# Side-chain replacements in a minibinder against sarcosine oxidase subunit gamma

The surface covered by the binder lay on sarcosine oxidase subunit gamma from Alphaproteobacteria, where two helical stretches met neighbouring loops and short pieces of strand. It mixed small residues and exposed backbone with nonpolar side chains and a few charged ones. The binder was a largely helical protein of 73 residues.

Target sequence: MADVRAAWTLQRPSLSITESAVSLSILRVMRDDVDAATELEAAFGFAWPTRPNSLVKIGLRVAWLAPGEWAIFAPADQIFGQVTQACSGRLHHLGDLSAGRRAWRISGPAARVLIAKGCSLDTHPRVMSETQCAQTLLTQVSVLMLAEPATSTFDIVADASFVGHLRDWFTQVSQECIA

Starting binder sequence: NEEDEELIKEDDKLIKKFEELSIEKQIKINKKLYAKGIRIQRLPEEKDNKLEGVDKEEFKKERKEMWKIIKEQ

This is the structural model for those sequences.
Amino acid sequence: MADVRAAWTLQRPSLSITESAVSLSILRVMRDDVDAATELEAAFGFAWPTRPNSLVKIGLRVAWLAPGEWAIFAPADQIFGQVTQACSGRLHHLGDLSAGRRAWRISGPAARVLIAKGCSLDTHPRVMSETQCAQTLLTQVSVLMLAEPATSTFDIVADASFVGHLRDWFTQVSQECIA
Amino acid sequence: NEEDEELIKEDDKLIKKFEELSIEKQIKINKKLYAKGIRIQRLPEEKDNKLEGVDKEEFKKERKEMWKIIKEQ
Repeated sequence: MADVRAAWTLQRPSLSITESAVSLSILRVMRDDVDAATELEAAFGFAWPTRPNSLVKIGLRVAWLAPGEWAIFAPADQIFGQVTQACSGRLHHLGDLSAGRRAWRISGPAARVLIAKGCSLDTHPRVMSETQCAQTLLTQVSVLMLAEPATSTFDIVADASFVGHLRDWFTQVSQECIA
Repeated sequence: NEEDEELIKEDDKLIKKFEELSIEKQIKINKKLYAKGIRIQRLPEEKDNKLEGVDKEEFKKERKEMWKIIKEQ
């Protein structure tokens, strides 16, 4: 069984992949609670993502996952006060999923080529910008994907049970991206 | 344009400095800016004119305020 806490990295001349722990909380409100986003914006001090697949990324990252559901890239105990302020008196749940997820940062000139070998999503910067995220499949694994086009970088978040599969796939496919 | 390149470079420095802060400090800074009507957003990463559609005087004013608040931390 793969050690989900072990540092794992893969380096090629045109490609870097670094596996890491990730701080991740999932916030859910009722899907018809259209006012929650306004209260969340006031509590956190920035525009809250309300459009499908939208991502707010100034320091703290918040990704829209579904109606009334967001991924907040922070441990739950660091955002609990803001969530309570916004969601007091409304049905909600804040769960810290950090222990159950792993992240991979894929960077370099070959990063998009590597992702294309396992994902049909168009990741060109005109299609997937820094203000968007994608819930998609990478080599048949459900992932949350975030892009930083300026640095040719992608962050992939997946269930920790897939660490072994993803490490094997990255290793195999990166050899085809030799520069 | 040289002025635009300087604005973009200064914005990059500001955002990096902000991102180095703890989440607690980032939230405190965001709330202070929010109370002043300031919503900090990244400039688009497209290679064309990153400042297209941006009110440059308002942009400079907002960044000056953000720098001030960050340096007070």

Every structure and every effect on binding described here was computed by modelling, and none was measured. In each round, replacements were made in the working design, meaning the best binder so far, and the variant was compared with it.

## Round 1: E19P/Y34W

Were the binder to take on E19P/Y34W, the predicted result would be a loss of binding. In the starting design, binder E19 in the first helix rested against target G59, and binder Y34 in the second helix lay across target E41, A42 and G45. The variant could not be placed reliably on the target. Proline can disrupt a helix and tryptophan needs more room than tyrosine, but the round did not separate their effects. The starting design was retained.

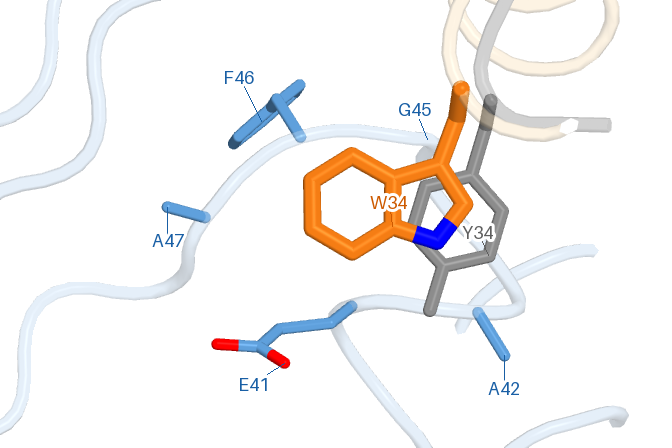
Y34W beside target E41, A42, G45, F46 and A47, with the old side chain in gray, the new one in orange and the target's residues in blue. These views use one predicted model apiece and draw its polar contacts as dashes; some don't hold up in repeat predictions, and the text doesn't count them.

## Round 2: K31R

Taken alone, the K31R variant was predicted to bind about as tightly as the working design. Binder K31, in the second helix, touched target A43. Arginine kept that contact and added hydrogen bonds to target Q85 and to the backbone of target A42 and A43. These brought no evident benefit, perhaps because exposed polar groups are already well satisfied by water, and lysine stayed.

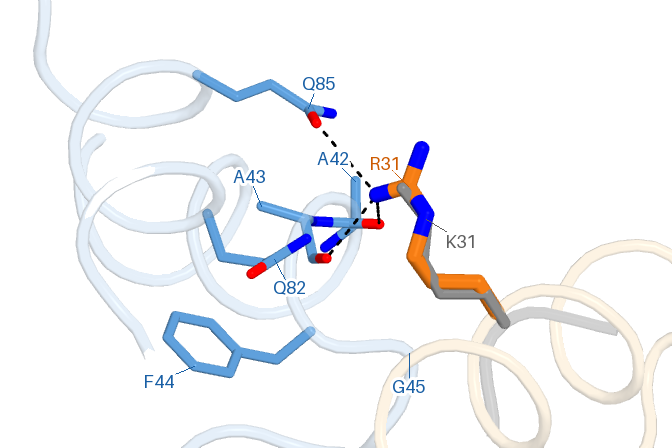
K31R with target A42, A43, F44, G45, Q82 and Q85.

## Round 3: Y34F

The finding for Y34F was that modelled binding deteriorated. Phenylalanine covered target E41, A42 and G45 just as tyrosine had, so the contacts did not explain the loss. Since the two side chains differ only by a hydroxyl, that polar group presumably mattered beside the target's glutamate. Tyrosine was kept.

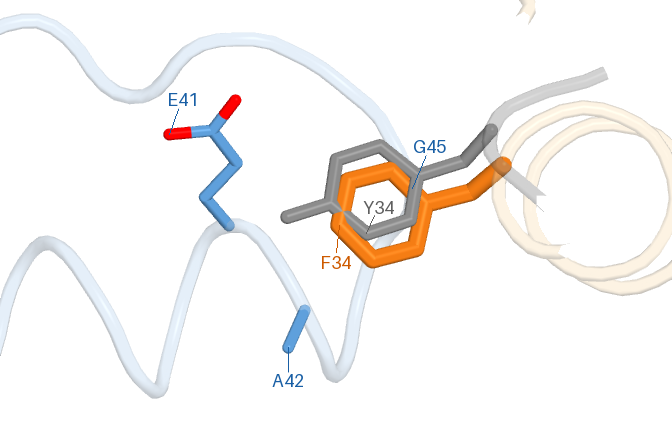
Y34F with target E41, A42 and G45.

## Round 4: Q26E

Q26E weakened the predicted affinity for the target. Binder Q26, in the second helix, lay against target G59 and formed a hydrogen bond to the backbone of target L60. Glutamate preserved both and also leaned on L60. Elsewhere, binder E45 gained a hydrogen bond to target T131, while binder E19 left target G59. A charge may have been costly to shelter against this largely nonpolar patch, and the replacement was dropped.

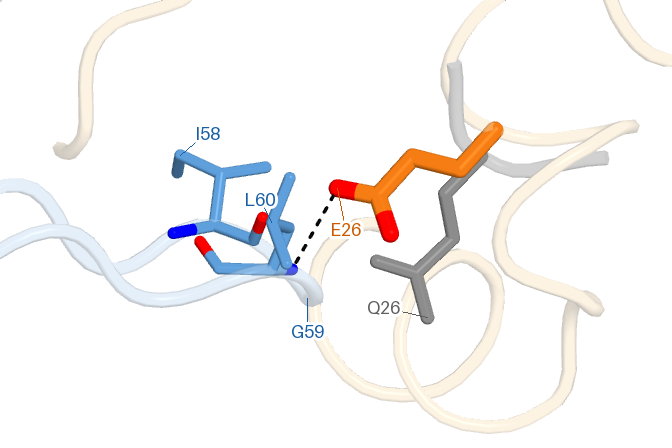
Q26E with target I58, G59 and L60.

## Round 5: R39M/I69L

With R39M/I69L, computed binding came out stronger than for the working design. Binder R39, in the loop after the second helix, had formed a salt bridge with target E41. Methionine gave this up and settled against target E41 and F46. Binder position 69, in the third helix, made no lasting contact with the target as either isoleucine or leucine.

The rest of the loop also adjusted. Binder R42 came against target K57, binder E46 met target P149 and formed a hydrogen bond to the backbone of target A150, and binder I40 lost touch with target I58. A flexible nonpolar side chain near the target's phenylalanine was a plausible source of the gain, although neither replacement was tried alone. Both were carried forward.

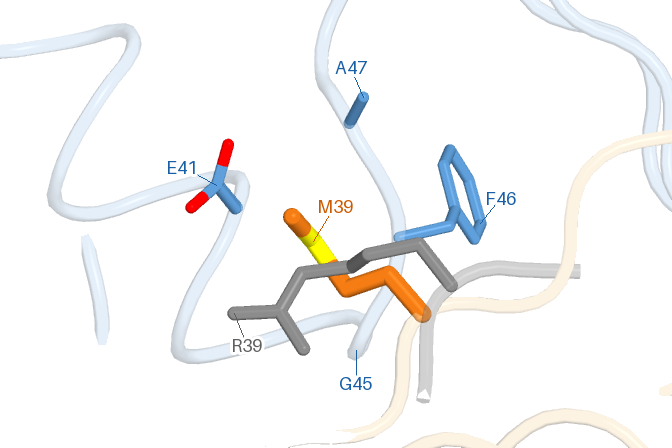
R39M with target E41, G45, F46 and A47.

## Round 6: Y34R

Upon Y34R, the complex was predicted to form less readily. In the new working design, binder Y34 formed a hydrogen bond to target E41 as well as covering E41, A42 and G45. Arginine made a salt bridge with E41 and still touched A42 and G45.

Binder F18 and I40 gained contacts with target G59 and I58, respectively. However, binder K31 and E46 lost their hydrogen bonds to target Q85 and A150, and binder E46 approached the like charge of target E130. Charge pairing apparently could not substitute for a broad ring with a polar tip, so tyrosine remained.

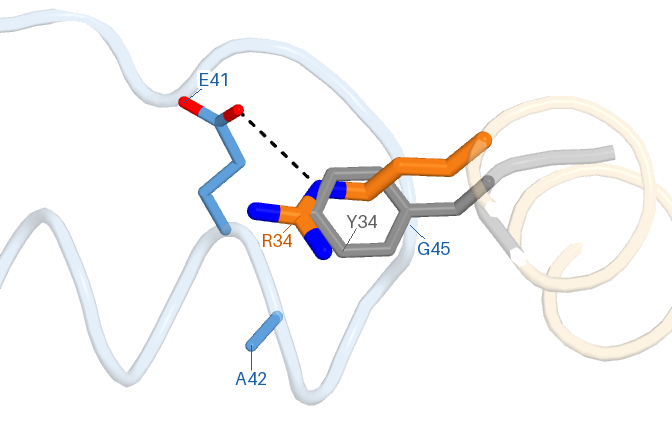
Y34R with target E41, A42 and G45.

## Round 7: E19Q/Y34I

Had the binder taken on E19Q/Y34I, the expected result would have been a large loss of binding. Modelling gave no dependable arrangement of the complex, leaving the fate of the contacts with target G59, E41, A42 and G45 unknown. Isoleucine lacks both the ring and the hydroxyl of tyrosine, which fitted the earlier results at binder position 34, but removing the charge at position 19 could also have contributed. Neither replacement was kept.

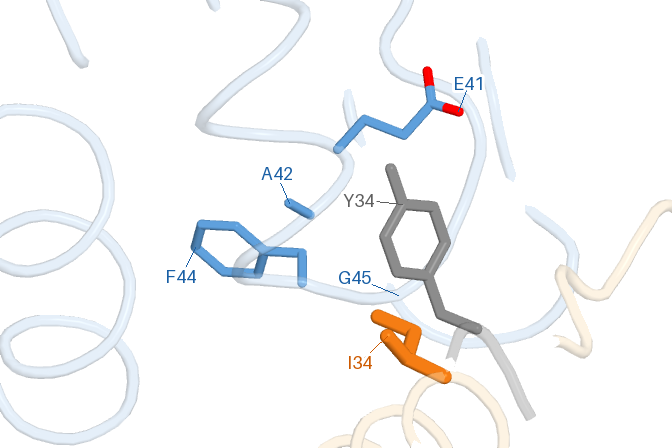
Y34I with target E41, A42, F44 and G45.

## Round 8: E19P

On its own, E19P was predicted to make the binder hold the target far less tightly. Proline still touched target G59, as glutamate had, but the binder shifted on the surface. Binder F18 lost target I58, binder M39 lost target E41, and binder R42 lost target K57. Proline cannot donate the backbone hydrogen bond that a helix relies on, so a local distortion may have spread across the interface. The working design stood.

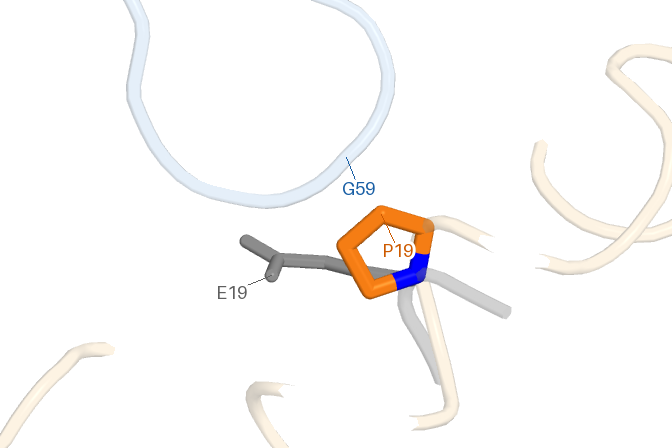
E19P with target G59.

## Round 9: Q26M

For Q26M, the conclusion was that predicted binding declined. Methionine stayed against target G59 but could not reproduce the hydrogen bond to the backbone of target L60. Binder F18 and I40 picked up target G59 and I58, while binder R42 and E45 parted from target I58 and A150. Together with round 4, this suggested that binder position 26 needed a side chain that was polar yet uncharged. Glutamine was retained.

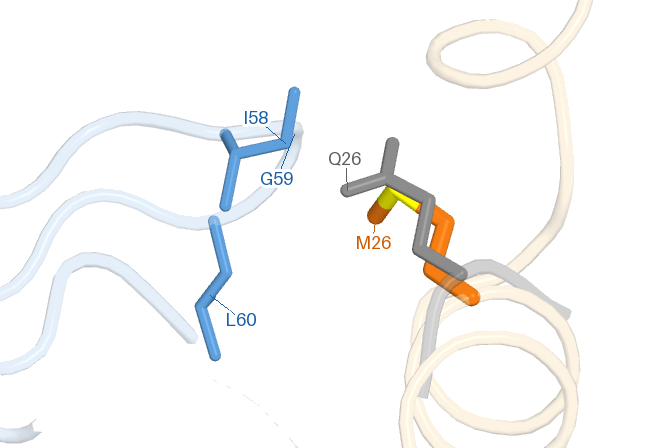
Q26M with target I58, G59 and L60.

## Round 10: Q41F

Q41F sharply reduced the computed affinity. Binder Q41, in the loop, had only grazed target I58, and the variant could not be positioned with any certainty. So slight a contact did not account for the result; a bulky ring may have disturbed the shape of the loop. The replacement was discarded.

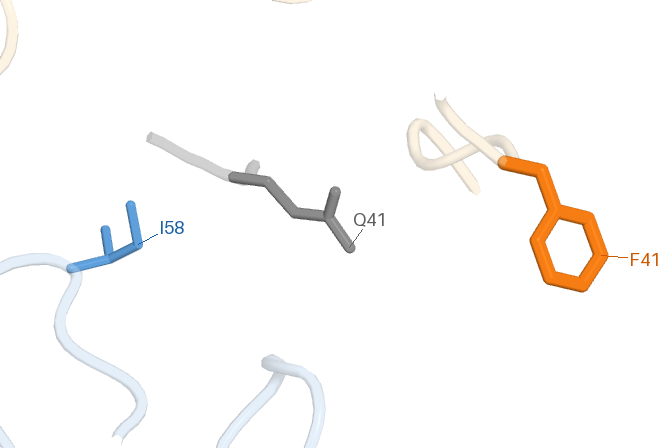
Q41F near target I58, with the variant laid onto the earlier design's pose.

## Round 11: F18N

With F18N, modelled binding came out much weaker than for the working design. Binder F18, in the first helix, had rested on target I58, and with asparagine no trustworthy complex emerged. A small polar amide offers little to an isoleucine, so the ring probably served as a hydrophobic anchor, and it may also have supported the binder's own fold. Phenylalanine stayed.

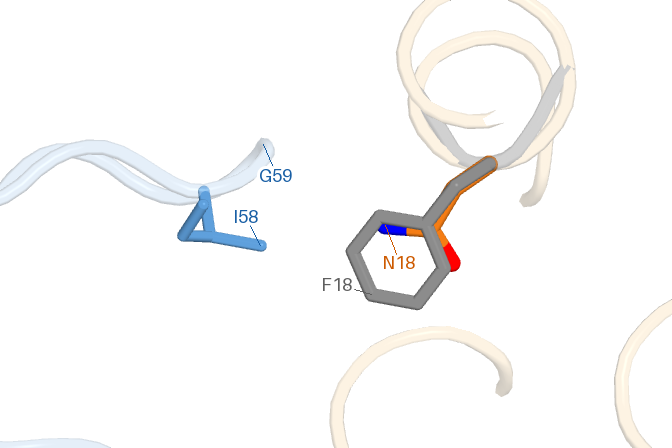
F18N near target I58 and G59, with the variant laid onto the earlier design's pose.

## Round 12: Y34H

After Y34H, the complex was expected to form less readily. Histidine kept the hydrogen bond to target E41 and lay against E41 and G45, but it no longer reached target A42. Binder M39 gained a contact with target A47. The smaller ring seemed to supply the polarity of tyrosine without its coverage, and the working design was unchanged.

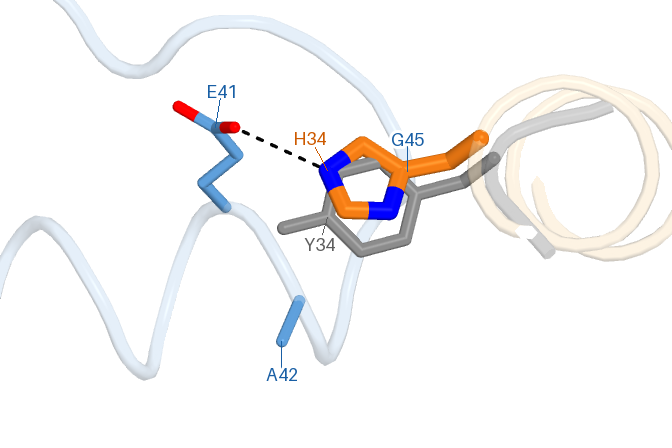
Y34H with target E41, A42 and G45.

## Round 13: E19K/M39I

Were E19K/M39I adopted, the predicted result would be a severe loss of binding. Binder E19 had touched target G59, and binder M39 had lain against target E41 and F46, but the variant found no reliable placement. Either the reversed charge or the shorter, branched side chain in the loop could have been responsible. Both were set aside.

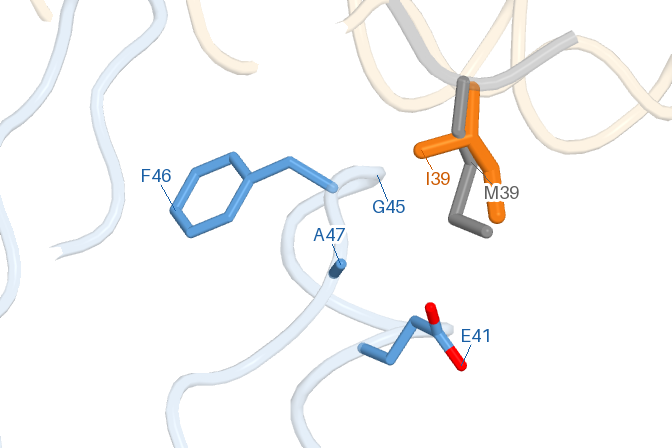
M39I with target E41, G45, F46 and A47.

## Round 14: N30L

Taken alone, the N30L variant was predicted to bind more tightly than the working design. Binder N30, in the second helix, had touched only target G45. Leucine kept that contact and extended to target F46 and I58, probably burying nonpolar surface that the amide had matched poorly.

Around it, binder F18 gained target G59 as binder E19 left it, binder I23 reached target Q78, and binder R42 formed a hydrogen bond to the backbone of target I58. N30L joined the working design.

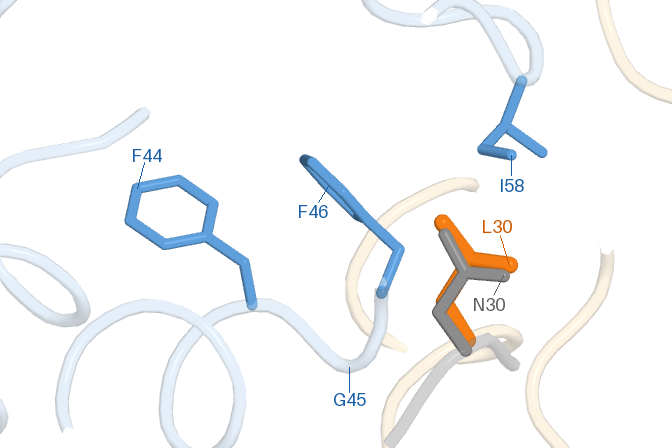
N30L with target F44, G45, F46 and I58.

## Round 15: F18I/I27V

The verdict on F18I/I27V was that computed binding deteriorated greatly. Binder F18 had covered target I58 and G59, while binder I27, in the second helix, had sat among target F44, L60 and Q82. No credible pose was obtained for the variant. Both new side chains were nonpolar but smaller, which suggested that size or shape mattered at one or both sites. Neither was carried forward.

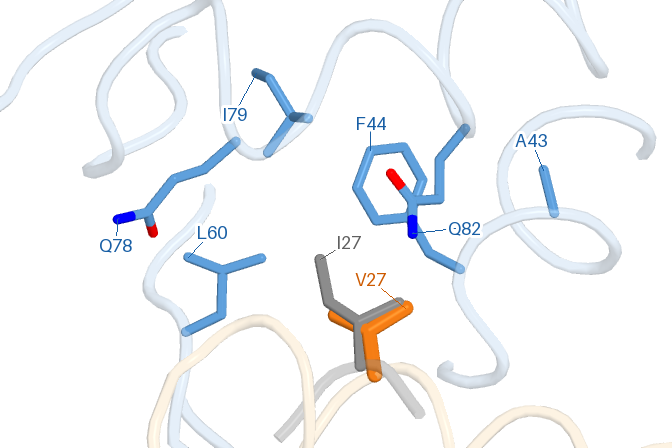
I27V with target A43, F44, L60, Q78, I79 and Q82.

## Round 16: F18Y/L30A

F18Y/L30A lowered the predicted affinity. Tyrosine at binder position 18 touched target F46 instead of I58 and G59, and alanine at position 30 kept target G45 and F46 but fell short of I58. Binder K31 gained target F44, whereas binder I23, I27 and M39 lost target Q78, L60 and F46, respectively. Both replacements thus withdrew from target I58, a likely reason for the decline, although their shares could not be separated. The pair was not kept.

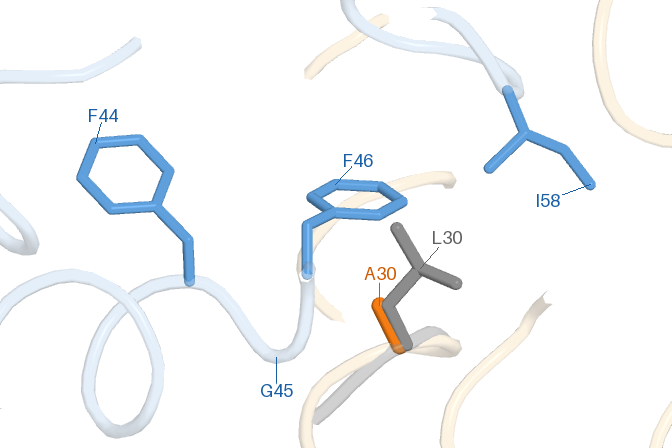
L30A with target F44, G45, F46 and I58.

## The final design and what the target favored

The best design overall came from round 14 and carried N30L/R39M/I69L. Its interface was modelled with confidence, and its predicted binding was far better than that of the starting design.

Final binder sequence: NEEDEELIKEDDKLIKKFEELSIEKQIKILKKLYAKGIMIQRLPEEKDNKLEGVDKEEFKKERKEMWKLIKEQ

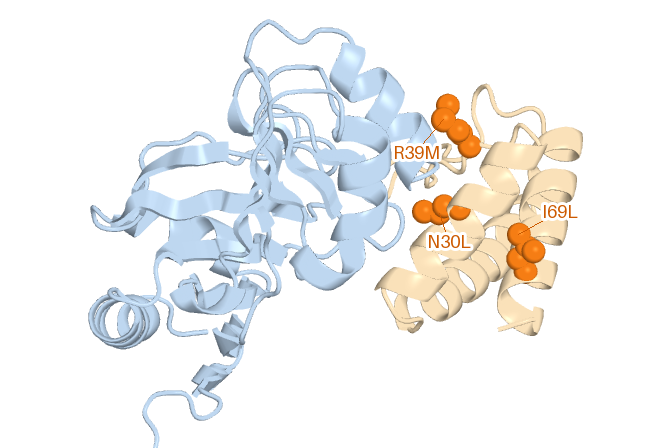
The whole final complex, with the target in pale blue, the binder in pale orange and the side chains that differ from the start as orange spheres.

The predictions favored nonpolar cover over target F44, G45, F46, I58, G59 and L60. On the binder, this meant phenylalanine at position 18 and leucine at 30, with isoleucine at 27 and methionine at 39 supported only by paired replacements. Binder I23 and the loop residues R42, E45 and E46 extended the interface but were never varied.

Polar groups were favored at particular sites: a neutral glutamine at binder position 26 for the backbone of target L60, and tyrosine at 34, with its ring over target A42 and G45 and its hydroxyl available to E41. Lysine and arginine served about equally at binder position 31. The predictions argued against proline at binder position 19, phenylalanine at 41 and shrinking the nonpolar side chains, and an added salt bridge or hydrogen bond was no assurance of tighter modelled binding.